# Side-chain swaps in a minibinder against an archaeal phosphatase domain

The target is an archaeal protein containing a phosphotyrosine protein phosphatase I domain, and the binder is an 83-residue minibinder.

Target sequence: MKKRKKVLCVCAQGLNRSRYMAKYLKNKGYNTQYGGATIEAPNPIYQKNIEWADVIVVVRKRLVPIMRERFNIKRKKLIVLDVSDSPLTLFLENRKLHFLDYIHFQEKWTYPQLRKAIENYLPL

Starting binder: MLKERLIKFLEEVKEAAKKNDGKTVEGIFKDSSGKVLIKVHLVTPSSAKRVEKVIEKVKKKDFKSDEELLLFVIEELDEAFEV

Backbone model:
Amino acid sequence: MKKRKKVLCVCAQGLNRSRYMAKYLKNKGYNTQYGGATIEAPNPIYQKNIEWADVIVVVRKRLVPIMRERFNIKRKKLIVLDVSDSPLTLFLENRKLHFLDYIHFQEKWTYPQLRKAIENYLPL
Amino acid sequence: MLKERLIKFLEEVKEAAKKNDGKTVEGIFKDSSGKVLIKVHLVTPSSAKRVEKVIEKVKKKDFKSDEELLLFVIEELDEAFEV
């Protein structure tokens, strides 16, 4: 019997990127939770989620200081990706993607970028 | 002036975000020729608070050029609208 690693996926509000990453990693055999790191996130993480985790995947680098200020991460393994779900980041570099509606932007850009970014760390 | 127009735009986006009932809110800011400079998407009520912070930063900061101001606003809005 092989114990599944416990993976906490973290984005800003817990509504999109962390939810997708948790689903993706769950399909790869991990035990996953997800949520948002920011104050007043609609779907927040709590200290108990940090403590539950063997590995924490943070989808956006700017969230790391926020998490360290709000939570006790101690020596947990922290995998830091840098994937935005806002088309504004790509405005000057990829104007074609900027004009997609929000849902299509996530499907065509954000979710593929998340898969590409985490691949370098598999197996967790 | 661009700064005042951007602040006005940001105030409108903030107010729209406060009233977001689970629907995508779209705001578009154009230059005088009609070119789209900023397009914002899906917001939550918490986005309104983050947009308010962007407005405060813009009001307090001096910018060397319209380009510097626009890029600052774009960068700040990127953070404000991530979910």

The site has a polar region, where the target's loop from Ala12 to Asn16 lies near Arg17, Arg60, Arg62, Ser84 and Ser86. Alongside it is a more hydrophobic surface that includes Pro87, Leu88, Phe91, Tyr102 and Phe105. The starting binder meets the site with its second strand, its second and third helices and its C-terminal tail.

Each effect reflects how a predictive model judges the interface, so structures and outcomes alike are computed, not measured.

## K39T + K49R

K39T + K49R is predicted to be tolerated, with no real change in rank. On the binder's second strand, Lys39 rests against target His98, whereas the shorter threonine only grazes target Leu88. In the second helix, Arg49 preserves the salt bridge that lysine makes to target Glu40. The starting design remains the baseline.

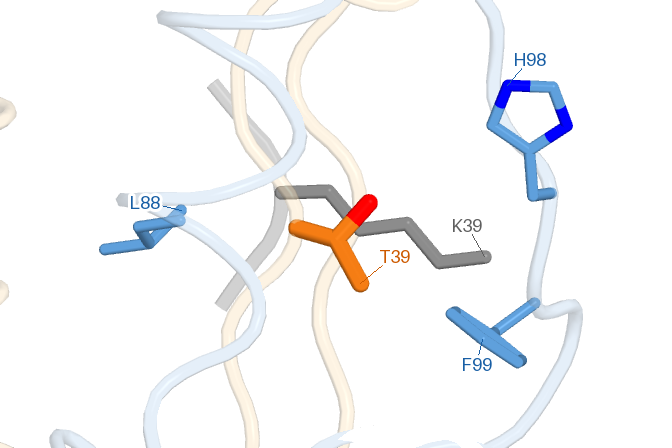
K39T near target Leu88, His98 and Phe99, with the old side chain in gray, the new one in orange and target residues in blue. Only one of the repeated predictions is pictured each time, with dashes for its possible hydrogen bonds; the text counts only contacts that most of the models share.

## I74R

I74R gives a large predicted gain and becomes the baseline. Ile74, in the binder's third helix, hardly reaches target Leu88, while arginine lies against it, despite bringing a positive charge near target Arg95. Binder Asp78 also gains a salt bridge to target Arg62 and contact with Leu88. Arginine's long aliphatic stem may cover the leucine and help seat the helix.

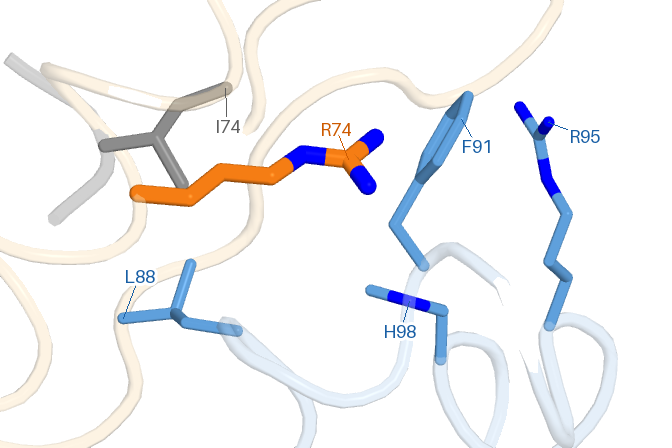
I74R with target Leu88, Phe91, Arg95 and His98.

## R50P + E75A

R50P + E75A ranks far lower, and the model cannot place the variant reliably. In the baseline, binder Arg50 and Glu75 only brush target Gln13 and Thr89, respectively, so lost contacts explain little. Proline may disrupt the second helix, but the swaps are not tested separately.

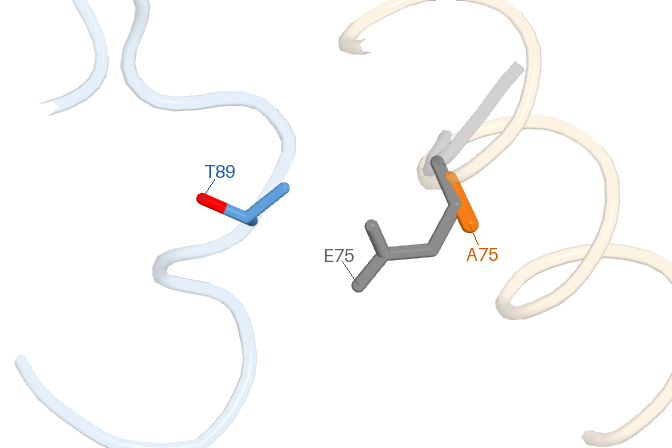
E75A beside target Thr89, with the variant laid onto the earlier design's pose.

## L42F + R74E

L42F + R74E is predicted to be severely damaging and leaves the binding geometry uncertain. Binder Leu42 has no persistent target contact in the baseline, while Arg74 covers target Leu88. Glutamate might seem a good partner for target Arg95, but it offers less aliphatic surface. The bulky phenylalanine could also disturb the binder's fold.

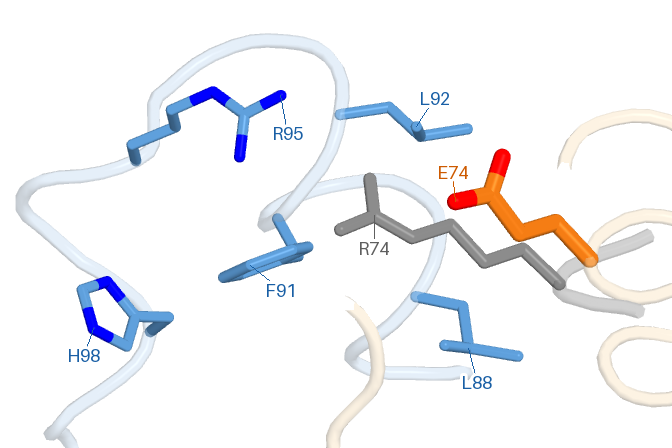
R74E among target Leu88, Phe91, Leu92, Arg95 and His98.

## I38V + D78L

I38V + D78L brings a predicted loss. Asp78, in the binder's third helix, forms salt bridges to target Arg60 and Arg62 and hydrogen bonds to Ser84 and Ser86. Leucine trades these for packing against target Ser86, Leu88 and Leu92, probably a poor exchange in so polar a spot. The swap at binder position 38 also removes a faint contact with target Leu88.

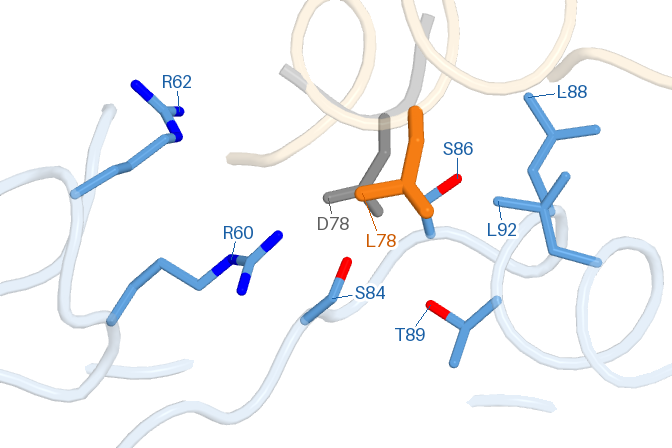
D78L with target Arg60, Arg62, Ser84, Ser86, Leu88 and Leu92.

## L42V + D78K

With L42V + D78K, the design ranks far lower, and no dependable complex emerges. Lysine puts a positive charge where binder Asp78 pairs with target Arg60 and Arg62, making repulsion a likely cause. Binder Leu42 has no stable target contact to lose, although this pair alone cannot exclude an effect of valine.

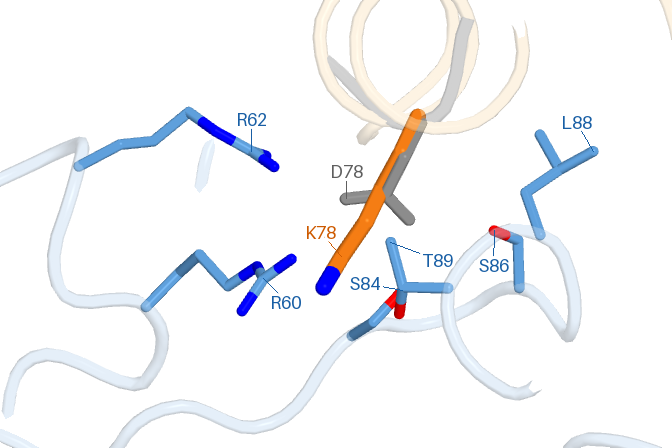
D78K laid onto the earlier design's pose, near target Arg60, Arg62, Ser84 and Ser86.

## D78K

D78K alone produces a large predicted loss, again without a trustworthy placement. The charge reversal is therefore sufficient with binder Leu42 intact. Lysine can neither pair with the target's arginines nor accept hydrogen bonds from its serines as aspartate can.

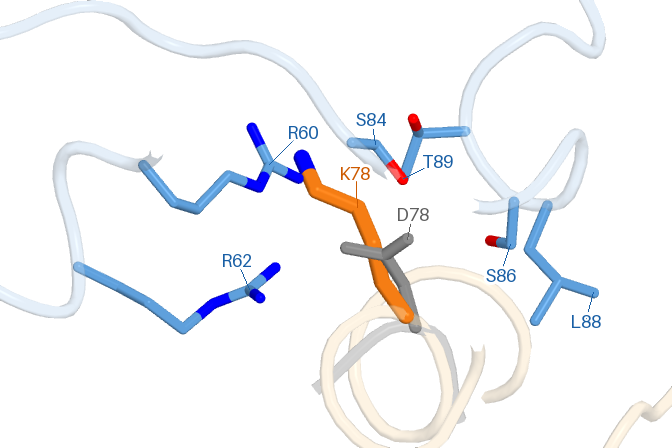
The single swap D78K on the earlier design's pose, with target Arg60, Arg62, Leu88 and Thr89.

## D78E + E82F

D78E + E82F is predicted to be strongly damaging, and its position on the target is unresolved. Glutamate keeps the charge at binder position 78 but lengthens the side chain. In the tail, phenylalanine removes the carboxylate through which binder Glu82 pairs with target Arg17 and Arg62. Disturbing both acidic anchors plausibly explains the result, though their shares are unknown.

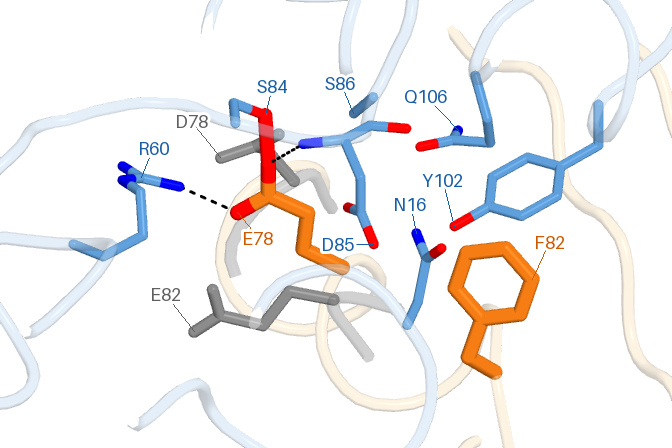
D78E + E82F with target residues including Asn16, Arg60, Ser84, Asp85 and Ser86.

## H41F + L42I

H41F + L42I ranks higher, and both swaps enter the baseline. On the binder's second strand, His41 contacts only target Tyr102, whereas phenylalanine reaches Pro87, Asp101, Tyr102 and Phe105. Binder Val40 also settles against target Leu88. The larger, less polar ring seems suited to this ring-rich patch. Binder Ile42, like the leucine it replaces, makes no lasting target contact but could contribute indirectly.

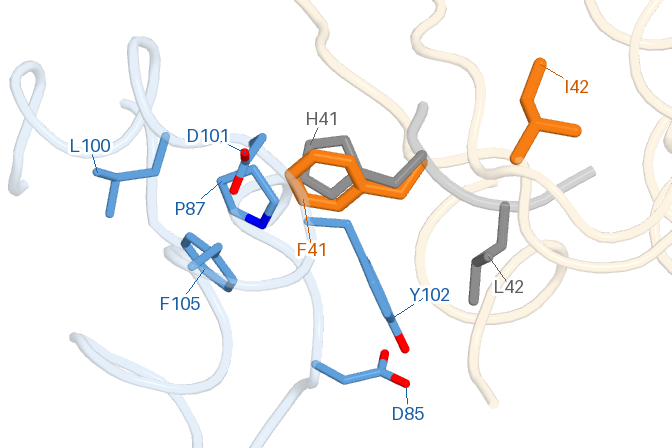
H41F + L42I near target Pro87, Asp101, Tyr102 and Phe105.

## D78P

A large predicted loss follows D78P, and the model finds no convincing way to seat the binder. Proline cannot reproduce the bonds from binder Asp78 to the target's arginines and serines. It also lacks a backbone amide hydrogen, so it may distort the third helix just ahead of the tail.

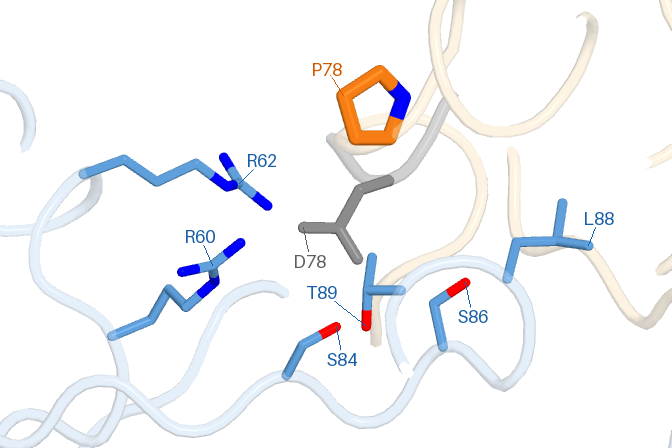
D78P with target Arg60, Arg62, Ser84 and Ser86.

## D78E

On its own, D78E ranks lower. Binder Glu78 keeps the salt bridge to target Arg60 and the hydrogen bond to Ser84, and adds one to Thr89, but loses the links to Arg62 and Ser86. Binder Arg74 also slips off target Leu88. Charge alone appears insufficient, with aspartate's shorter reach fitting these partners better.

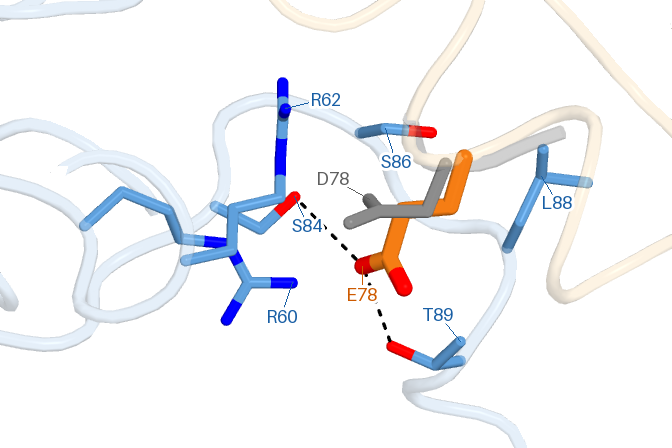
D78E among target Arg60, Arg62, Ser84, Ser86, Leu88 and Thr89.

## V36S + V83I

V36S + V83I is predicted to be damaging. Val36, in a binder loop, leans on target Phe91 and His98, contacts that the small, polar serine gives up. At the binder's C terminus, Ile83 retains the backbone hydrogen bonds to target Gln13, Gly14 and Asp85 and adds one to Leu15, while binder Ser46 and Glu82 lose theirs to target Gln13. Either lost hydrophobic contact or a shifted tail could be responsible.

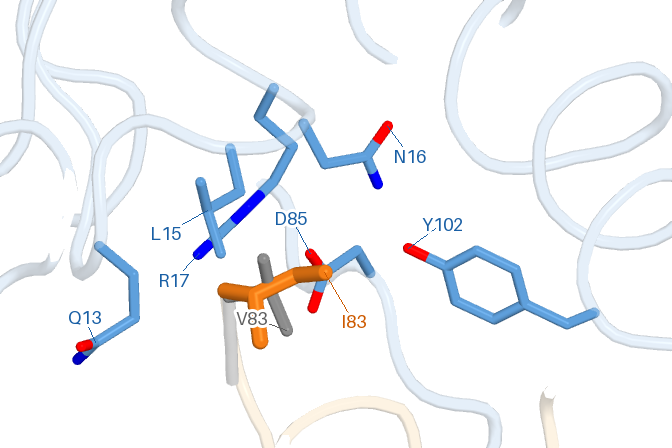
V83I with target Gln13, Leu15, Asn16, Arg17 and Asp85.

## F41Y + S46V

F41Y + S46V yields a predicted gain and is carried forward as the baseline. Binder Tyr41 keeps the ring contacts of phenylalanine and adds a hydrogen bond to the backbone of target Leu100. In the second helix, Val46 exchanges serine's hydrogen bond to target Gln13 for packing against Gln13, Glu40 and Pro42. Binder Thr44 now rests on target Gln13 too. Both swaps plausibly improve the fit, and neither is isolated.

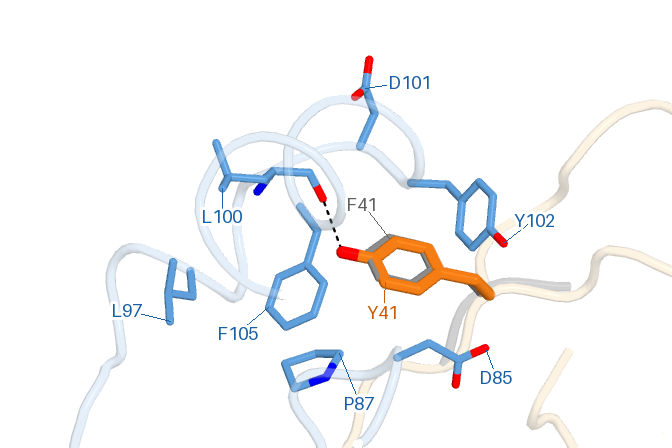
F41Y with target Pro87, Leu100, Asp101, Tyr102 and Phe105.

## T24V + V43I

T24V + V43I is predicted to be neutral, so the baseline stands. Both binder loop positions touch target Tyr102 before and after the swaps, while binder Val83 loses contact with target Asn16. The more hydrophobic side chains find no new partner, which may be why they add nothing.

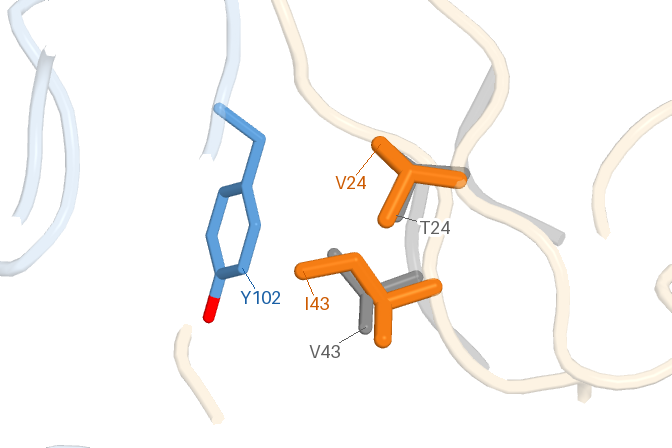
T24V + V43I beside target Tyr102.

## E26Y + R74K

E26Y + R74K ranks far lower. On the binder's first strand, Glu26 only skims target Leu100, Asp101 and Tyr102, while tyrosine lies against Asp101 and hydrogen bonds to the backbone of Tyr102. Binder Arg74 covers target Leu88 and Phe91 in this baseline, but lysine scarcely reaches Leu88. This suggests that arginine's shape matters beyond its charge, although a cost from the tyrosine cannot be excluded.

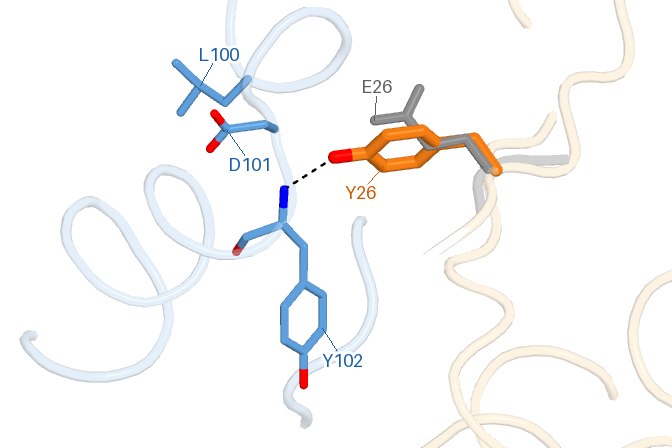
E26Y near target Leu100, Asp101 and Tyr102.

## E75F

E75F results in a predicted loss. In the binder's third helix, phenylalanine turns a marginal contact with target Thr89 into closer packing, while binder Thr44 stops packing against target Gln13. These small changes do not clearly explain the outcome.

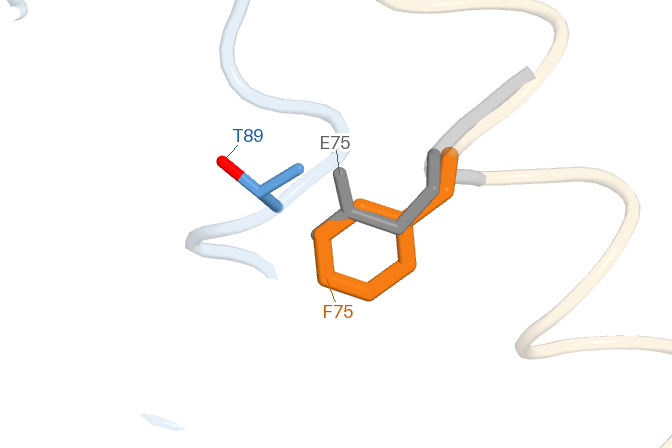
E75F beside target Thr89.

## The final design: H41Y + L42I + S46V + I74R

The best design is the baseline reached with F41Y + S46V, which also carries I74R and L42I. It ranks far higher than the start, and its interface is predicted with confidence.

Final binder: MLKERLIKFLEEVKEAAKKNDGKTVEGIFKDSSGKVLIKVYIVTPVSAKRVEKVIEKVKKKDFKSDEELLLFVREELDEAFEV

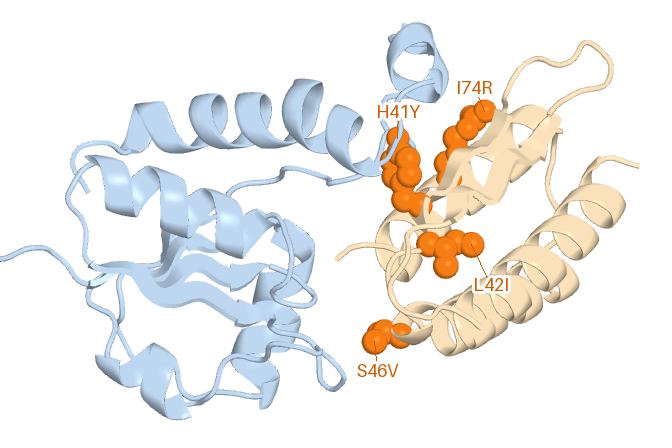
The whole final complex, with the target in pale blue, the binder in pale orange and side chains that differ from the start as orange spheres.

## What this target wants from a binder

The predictions favor acidic side chains facing the target's arginines. The clearest case is aspartate at binder position 78, which links target Arg60, Arg62, Ser84 and Ser86, and every variant that replaces it ranks lower. In the tail, binder Glu82 pairs with target Arg17 and Arg62, and the backbone of binder Val83 bonds to target Gln13, Gly14 and Asp85. Both seem worth keeping, though neither is varied alone.

On the hydrophobic surface, the predictions favor arginine at binder position 74, lying across target Leu88 and Phe91. Paired swaps also support an aromatic ring at position 41 against target Pro87, Tyr102 and Phe105, with tyrosine able to reach the Leu100 backbone. Evidence of the same kind points to small hydrophobic side chains at binder positions 36 and 46, while positions 24, 39, 43 and 49 tolerate the swaps tried.

The predictions argue against a positive charge, proline or a longer acid at binder position 78, and against phenylalanine at 75. Less certainly, they disfavor replacing Arg74, removing the acid at 82 or putting proline in the second helix. New contacts alone are a poor guide, since several variants gain them and still rank lower.